Interviewer: What chemical problem does this site pose?

Designer: The target, a bacterial plasmid stabilization system protein, presents a strand beside helices, with hydrophobic side chains interspersed among charged ones. A binder has to cover the greasy surface while leaving polar groups with partners or access to water. All structures and outcomes here are computed, not measured.

Interviewer: The target sequence is: MSPRRRLVFRPGARAEIREARGWYEARVAGLGRRFLADLDATMTHIVERPEMYQAIADSSGDRRALLRRFPYSVVYRVTSAEIVVLACLHHRQDLDAWRPPAR

The starting nanobody is: EVQLVESGGGLVRAGGSLRLSCAASLRNSNIFIAKMGWFRQDPGKEREFVAAIRSLSGYTSYPDSVKGRFTISKDNARNAVYLQMNNLKPEDTAVYYCAVDTSFSPNWEVFDYWGQGTQVTVSS

Computed backbone of the complex, before any changes:
Amino acid sequence: MSPRRRLVFRPGARAEIREARGWYEARVAGLGRRFLADLDATMTHIVERPEMYQAIADSSGDRRALLRRFPYSVVYRVTSAEIVVLACLHHRQDLDAWRPPAR
Amino acid sequence: EVQLVESGGGLVRAGGSLRLSCAASLRNSNIFIAKMGWFRQDPGKEREFVAAIRSLSGYTSYPDSVKGRFTISKDNARNAVYLQMNNLKPEDTAVYYCAVDTSFSPNWEVFDYWGQGTQVTVSS
């Protein structure tokens, strides 16, 4: 049996992460790696305590975790079997305007 | 969910080098590989951790027995991991297993999918 909840990333979230990494790396060599390290640490915290982070108002119980060193948030959903990463958004992308992906 | 295929094992004399490869095939492309690694096992013994690399950060972990001689690397686009083994010793003889973690465990040695293994034999 796999661990209690497996982690999945929606394609949109993967694209946003790849784009963010690329943007930082183009500015300063190695900065994209630092962004990914901050994301990695955030993801381990999410997996350890999936309900620690605040639920997003007016959502289906989706939650947002802020990265510690970069102005990005991970938007995720917890089900009985999975933690689904829905988005990785820069803070200037107004979270109130964000819409959940279609099912 | 995840299938692993190792290659690159074989017979080599002490002091020699081998490069192991492992590719993961995902049935569900949304599954994220958080960490890939290598273990080895002598007959009748517990598996021994050899190396791991985290997909996002690129950080690596090695036990003292191989540090400085073995190097793990990854190709995230191909879901592949490699183990460069230099200055091989007879005590490195073992079956080497590729492993994948999809649960984002913070423990370097926790994995949930395993390959069938590839034999590495180091002769004197």
């Amino acid at each position: 049996m796999s661990p209690r909840r497996r982690l999945v990333f929606r394609p949109g979230a993967r694209a946003e992460i790849r784009e963010a990494r690329g943007w930082y790396e183009a500015r300063v060599a190695g900065l994209g790696r630092r962004f990914l390290a901050d994301l990695d640490a955030t993801m381990t915290h999410i997996v350890e305590r999936p309900e620690m982070y605040q639920a997003i108002a007016d959502s289906s119980g989706d939650r947002r975790a802020l990265l510690r060193r970069f102005p990005y948030s991970v938007v995720y959903r917890v089900t009985s079997a999975e933690i689904v990463v829905l988005a990785c958004l820069h803070h200037r992308q107004d979270l109130d305007a964000w819409r959940p992906p279609a099912r | 969910e995840v299938q692993l295929v190792e290659s690159g094992g074989g017979l080599v004399r002490a002091g020699g080098s081998l490069r192991l490869s492992c590719a993961a095939s995902l049935r569900n492309s949304n599954i994220f590989i958080a960490k890939m690694g290598w273990f080895r096992q002598d007959p009748g013994k517990e598996r021994e951790f050899v190396a791991a690399i985290r997909s996002l950060s690129g950080y690596t972990s090695y036990p003292d027995s191989v540090k400085g001689r073995f190097t793990i690397s990854k190709d995230n686009a191909r879901n592949a991991v490699y183990l460069q083994m230099n200055n091989l010793k007879p005590e490195d003889t073992a079956v080497y297993y590729c492993a994948v973690d999809t649960s984002f465990s913070p423990n370097w040695e926790v994995f949930d999918y395993w390959g069938q293994g590839t034999q590495v034999t180091v002769s004197s």

Numbering runs sequentially along each chain, with no antibody scheme. The first step is p.Tyr113Asn in the binder's CDR3, where the tyrosine has no steady target contact. What happens?

Designer: Predicted binding is about the same, so the starting design stays. Asn113 finds no partner either, and binder Ser103 settling against target Arg4 brings no evident benefit.

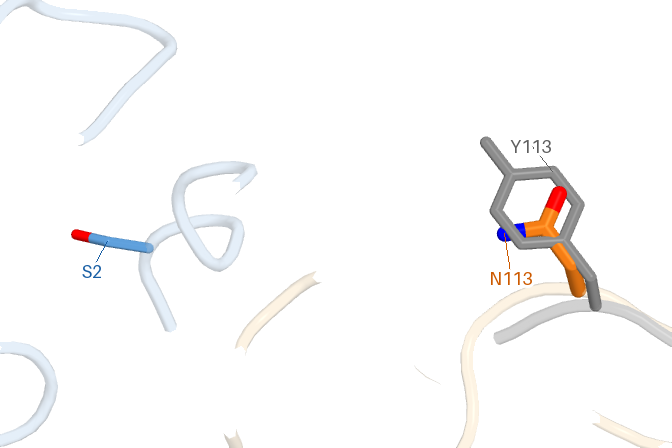
The p.Tyr113Asn edit near target Ser2, with the old side chain gray, the new one orange and target residues blue. These views use one predicted model apiece and draw its polar contacts as dashes; the description keeps to bonds found in a majority of the models.

Interviewer: In CDR2, Tyr59 only grazes target Ala37. What about p.Tyr59Trp?

Designer: It ranks about level and is not kept. The larger ring makes no steady contact. Elsewhere, binder Phe32 gains packing and a backbone hydrogen bond with target Leu7, binder Arg54 hydrogen-bonds to target Thr44, and binder Leu56 leaves target Leu36.

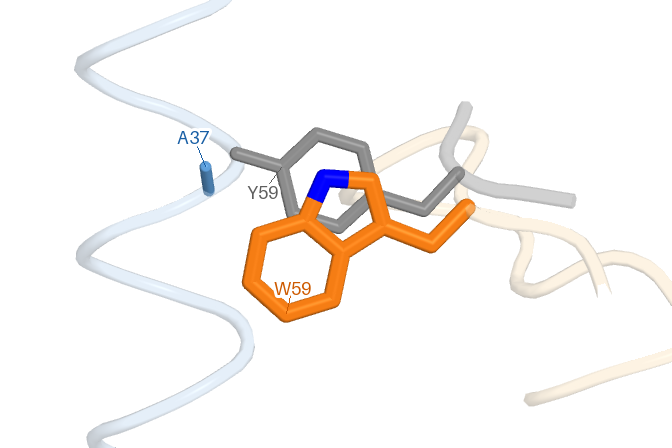
The p.Tyr59Trp edit beside target Ala37.

Interviewer: Leu56, also in CDR2, rests on the target's helical Leu36, Leu39 and Asp40. How does p.Leu56Ser fare?

Designer: It is a large predicted loss, with no reliable docked arrangement. A small polar serine probably cannot cover the hydrophobic patch as leucine does.

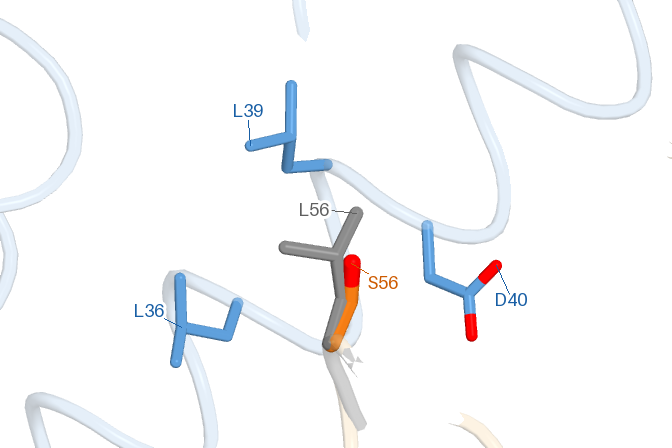
The p.Leu56Ser variant laid onto the earlier pose, with target Leu36, Leu39 and Asp40.

Interviewer: Next is p.Asn30Ile + p.Thr102Gln. Asn30 in CDR1 lies against target Val8, pairs backbones with Phe9 and makes a backbone hydrogen bond to Arg14. Thr102 in CDR3 brushes target Leu7.

Designer: The pair ranks lower. Ile30 keeps those contacts and adds target Pro11, while Gln102 pairs backbones with Leu7. Binder Phe32 also meets target Arg14, and binder Asp112 forms a salt bridge with target Arg4. These additions don't explain the loss, and neither edit can be singled out.

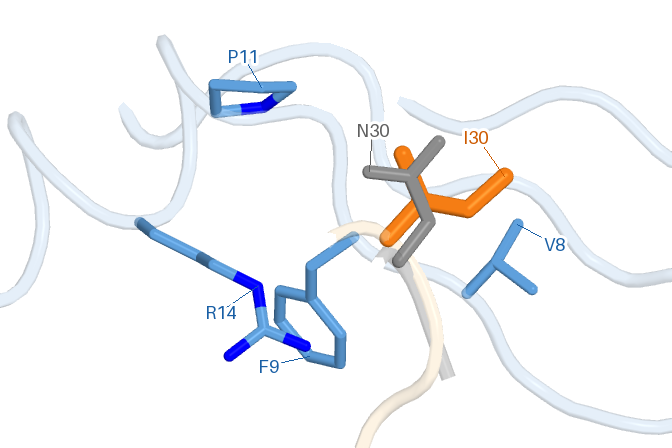
The p.Asn30Ile edit with target Val8, Phe9, Pro11 and Arg14.

Interviewer: Ile31 in CDR1 leans on target Arg6 and makes a backbone hydrogen bond to Arg14. What does p.Ile31Val do?

Designer: Predicted binding is stronger, making this the best design so far. Valine keeps both interactions. Binder Phe32 engages target Leu7, Arg54 reaches Thr44 and Leu56 leaves Leu36, but those same shifts accompany p.Tyr59Trp without a gain. The shorter branched side chain may sit more easily against the strand, though the contacts don't establish that.

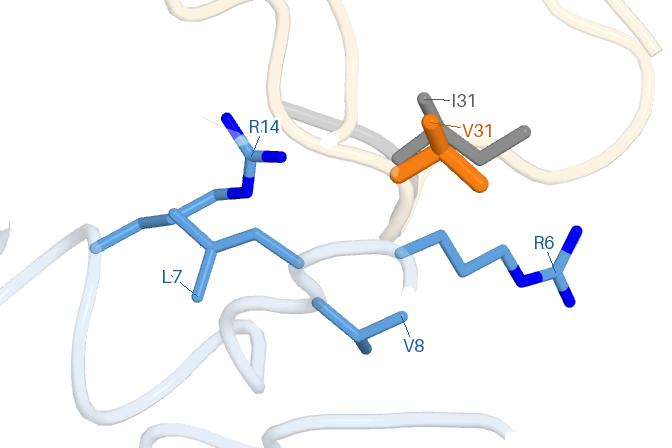
The p.Ile31Val edit with target Arg6, Leu7, Val8 and Arg14.

Interviewer: With Val31 in place, consider p.Asn28Gly + p.Ser57Asn. Asn28 in CDR1 skims target Arg6. Ser57 in CDR2 nestles against target Ala37 and Asp40, bonding to Asp40 through both side chain and backbone.

Designer: Predicted binding is much weaker. Gly28 has no steady contact. Asn57 still touches Ala37 and Asp40, but trades the Asp40 hydrogen bonds for a backbone bond to target Arg33. That exchange may be costly, although glycine could also loosen CDR1.

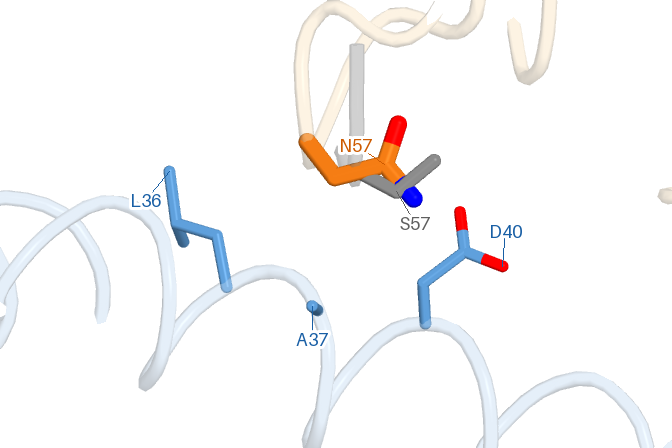
The p.Ser57Asn edit with target Leu36, Ala37 and Asp40.

Interviewer: Binder Leu56 now lies on target Leu39 and Asp40. What comes of p.Leu56Phe?

Designer: The design ranks far lower, even though the ring keeps those contacts and reaches target Phe9 and Leu36. With serine also losing, the likely lesson is that this patch needs a particular hydrophobic shape, which a broad, flat ring lacks.

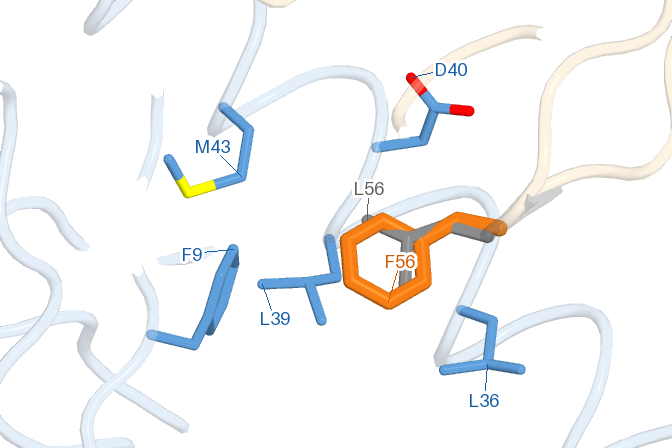
The p.Leu56Phe edit with target Phe9, Leu36, Leu39, Asp40 and Met43.

Interviewer: Take p.Ser57Glu + p.Pro106Asn. The serine touches target Ala37 and hydrogen-bonds to Asp40, while the CDR3 proline sits against target Glu48.

Designer: A large predicted loss follows, and the binder has no dependable placement. Glutamate would bring negative charge next to Asp40, so repulsion is plausible, but the proline edit could contribute too.

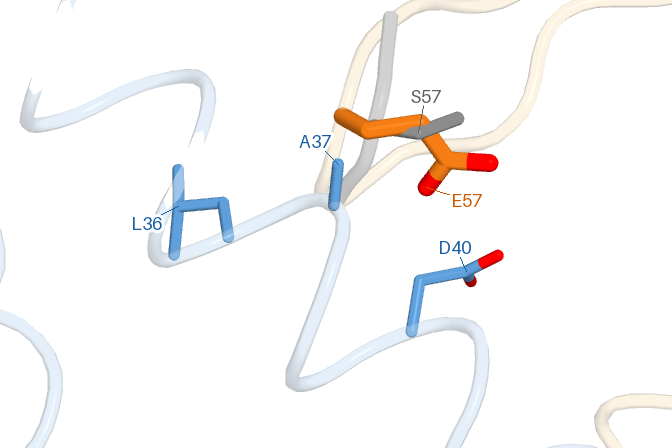
The p.Ser57Glu edit with target Leu36, Ala37 and Asp40.

Interviewer: And p.Leu56Ile + p.Pro106Met, replacing the leucine on target Leu39 and Asp40 and the proline on Glu48?

Designer: Predicted binding is weaker. Ile56 keeps its neighbors and adds target Leu36, Met106 adds target Thr44, and binder Ser57 slips off Ala37. Isoleucine branches closer to the backbone and may nudge CDR2, but its effect isn't separable from methionine's.

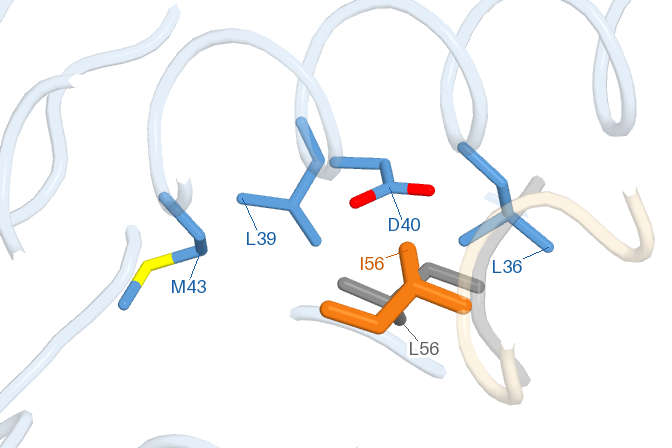
The p.Leu56Ile edit with target Leu36, Leu39, Asp40 and Met43.

Interviewer: What about p.Tyr59Phe, removing the hydroxyl from the binder ring that grazes target Ala37?

Designer: The ranking hardly moves, and Tyr59 stays. Phenylalanine makes the same glancing contact. As with tryptophan, the ring seems too peripheral to matter much.

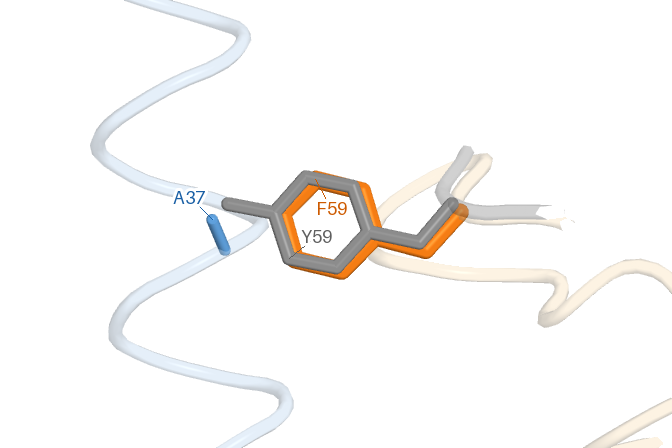
The p.Tyr59Phe edit beside target Ala37.

Interviewer: Val110 in CDR3 has no steady target contact. How does p.Val110Asp compare?

Designer: It gives a predicted gain and joins Val31 in the best design so far. Asp110 forms a salt bridge with Arg4 in a target loop. An acid probably suits this arginine-rich stretch, which offers valine little.

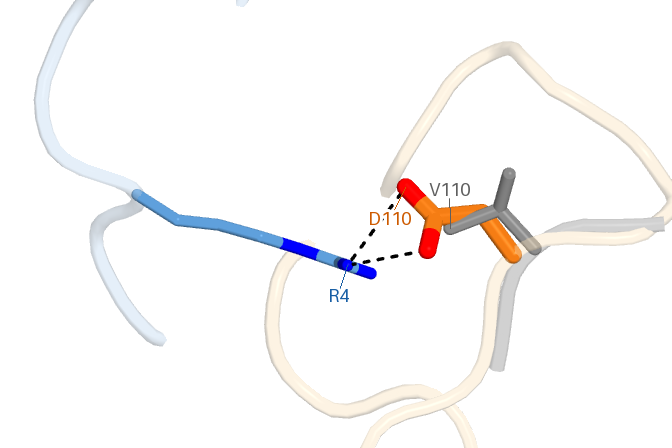
The p.Val110Asp edit with target Arg4.

Interviewer: Phe32 in CDR1 covers target Leu7 and Phe9 and pairs backbones with Leu7. What follows from p.Phe32Leu?

Designer: Predicted binding is far weaker. Leu32 touches Phe9 and Arg14 but loses Leu7. Binder residues 30 and 31 lose their backbone bonds to Arg14, and Val31 leaves Arg6. Some packing appears elsewhere, including binder Phe104 on target Phe9, yet the aromatic ring seems necessary to seat CDR1 along the strand.

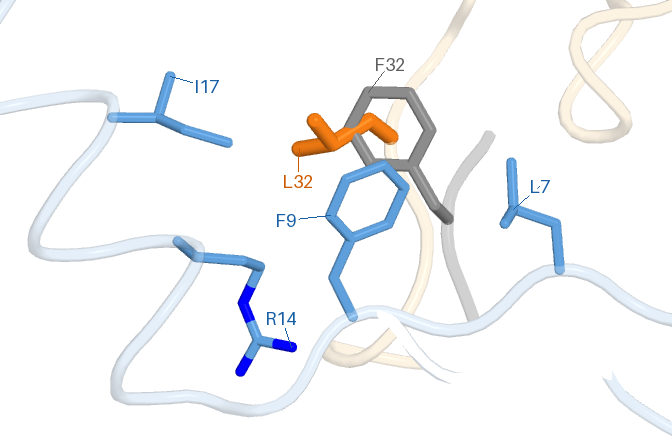
The p.Phe32Leu edit with target Leu7, Phe9, Arg14 and Ile17.

Interviewer: In CDR3, Ser103 touches and hydrogen-bonds to target Arg4, and Phe104 lies among target Leu7, Asp40, Met43, Thr44 and Val47. What does p.Ser103Thr + p.Phe104Gln do?

Designer: It ranks higher, and both edits enter the best design so far. Thr103 keeps serine's interactions, adds a backbone bond to Arg4 and touches target Arg5. Gln104 still packs against Leu7, Met43, Thr44 and Val47, while hydrogen-bonding to Thr44 and to Asp40's side chain and backbone. It also makes a backbone bond to Arg4, though binder Ser57 loses its backbone bond to Asp40. Glutamine's carbon stem and amide tip plausibly suit this mixed pocket, but the credit belongs to the pair.

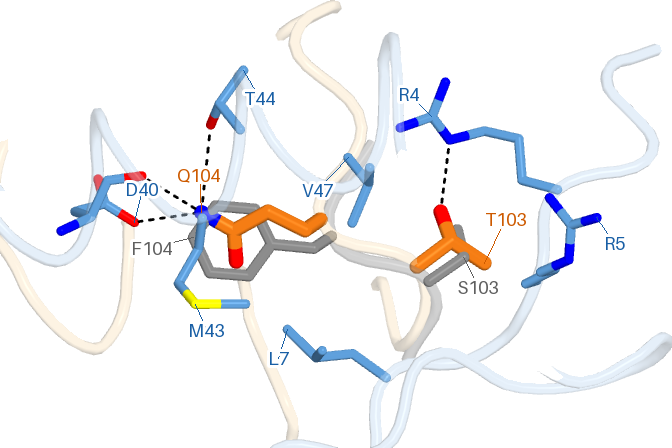
The p.Ser103Thr + p.Phe104Gln edits with target Arg4, Arg5, Leu7, Asp40, Met43, Thr44 and Val47.

Interviewer: Now p.Arg54Gln + p.Pro106Arg. Arg54 in CDR2 forms a salt bridge with target Asp40 and a hydrogen bond to Thr44. Pro106 rests on target Thr44 and Glu48.

Designer: That is a predicted loss. Gln54 hardly reaches Asp40, and binder Ser57 lets go of it too. Arg106 stays on Thr44 and forms a salt bridge with Glu48. Binder Asp110 regains its Arg4 bridge, absent from the best design so far, while Thr103 loses its backbone bond there. The new charge pairs probably don't repay the disruption around Asp40, though neither edit is isolated.

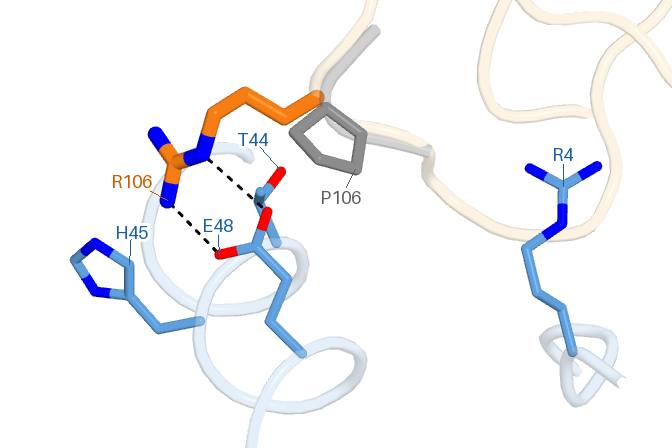
The p.Pro106Arg edit with target Arg4, Thr44, His45 and Glu48.

Interviewer: What about p.Leu56Val + p.Ser57Arg? The leucine covers target Leu39 and Asp40, and the serine touches Ala37 and hydrogen-bonds to Asp40.

Designer: It ranks much lower, with no trustworthy binding mode. Valine may fall short of the hydrophobic patch, and arginine may be too bulky despite its attraction to Asp40. Either could be responsible.

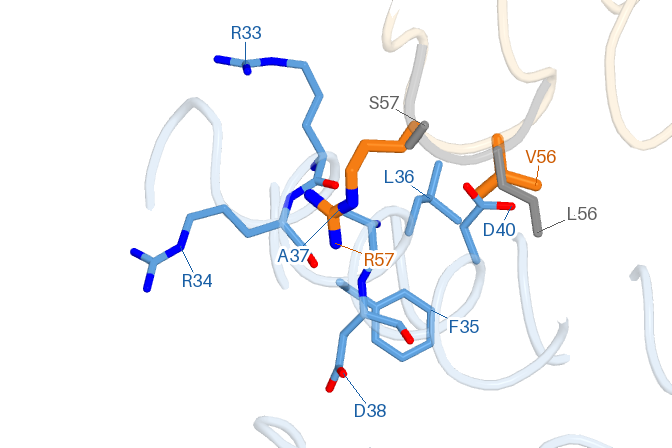
The p.Leu56Val + p.Ser57Arg variant laid onto the earlier pose, with target residues Arg33 through Asp38 and Asp40.

Interviewer: How does p.Phe32Gln fare, replacing the binder residue that packs against target Leu7 and Phe9 and pairs backbones with Leu7?

Designer: The predicted loss is large, and no convincing pose emerges. Glutamine, like leucine, presumably cannot replace the ring's broad hydrophobic face.

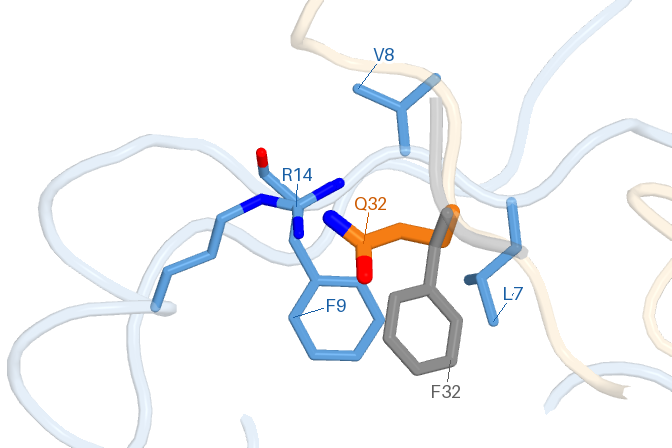
The p.Phe32Gln variant laid onto the earlier pose, with target Leu7, Val8, Phe9 and Arg14.

Interviewer: And p.Pro106Gly, removing the binder ring that rests on target Thr44 and Glu48?

Designer: Predicted binding is essentially unchanged, so proline stays. Glycine only skims those residues. Binder Leu56 regains target Leu36 and Asp110 its Arg4 bridge, while Thr103 loses its backbone bond to Arg4. Proline's packing appears dispensable, or these shifts offset its removal.

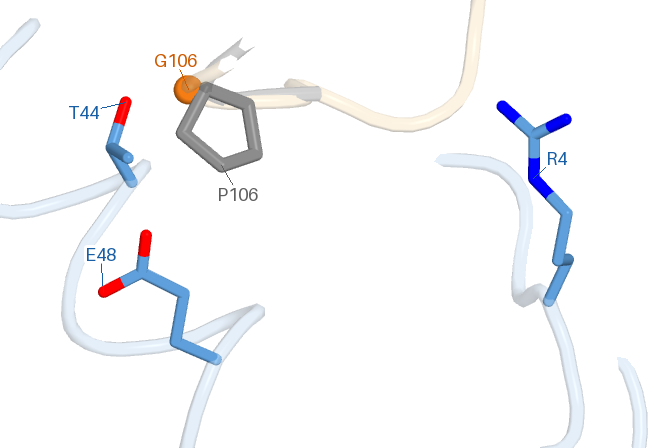
The p.Pro106Gly edit with target Arg4, Thr44 and Glu48.

Interviewer: Which design is best overall?

Designer: The one carrying p.Ile31Val + p.Ser103Thr + p.Phe104Gln + p.Val110Asp. It ranks far above the start, with a confidently predicted interface. Its sequence is: EVQLVESGGGLVRAGGSLRLSCAASLRNSNVFIAKMGWFRQDPGKEREFVAAIRSLSGYTSYPDSVKGRFTISKDNARNAVYLQMNNLKPEDTAVYYCAVDTTQSPNWEDFDYWGQGTQVTVSS

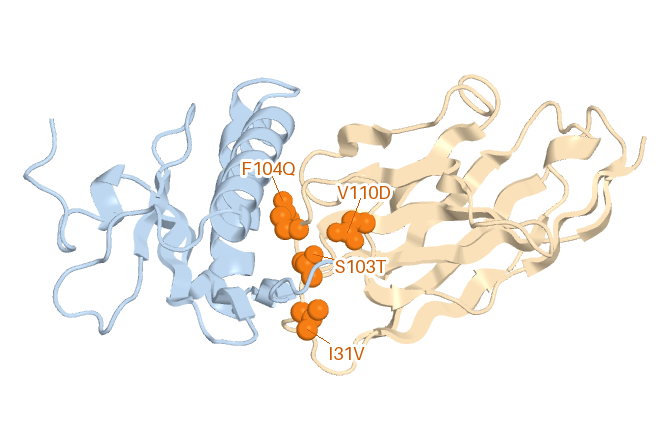
The whole final complex, with the target pale blue, the binder pale orange and side chains that differ from the start as orange spheres.

Interviewer: What does this target want from a binder?

Designer: The predictions favor CDR1 pairing backbones with the target strand, with a compact valine at binder position 31 and phenylalanine at 32 over target Leu7 and Phe9. Against the helix, they favor leucine at 56, with Arg54 and a small Ser57 attending to target Asp40, although the evidence for those last two comes from paired edits.

In CDR3, they favor Thr103 and Gln104 together, combining packing with hydrogen bonds to target Arg4, Asp40 and Thr44. An acid at 110 is also favored, though its salt bridge to Arg4 comes and goes and is missing from the final model. Binder positions 59 and 113 tolerate the edits tried, and 106 tolerates glycine.

The predictions argue against removing the ring at 32, reshaping Leu56 or disturbing the bonds around Asp40, and against assuming that extra contacts mean a better fit.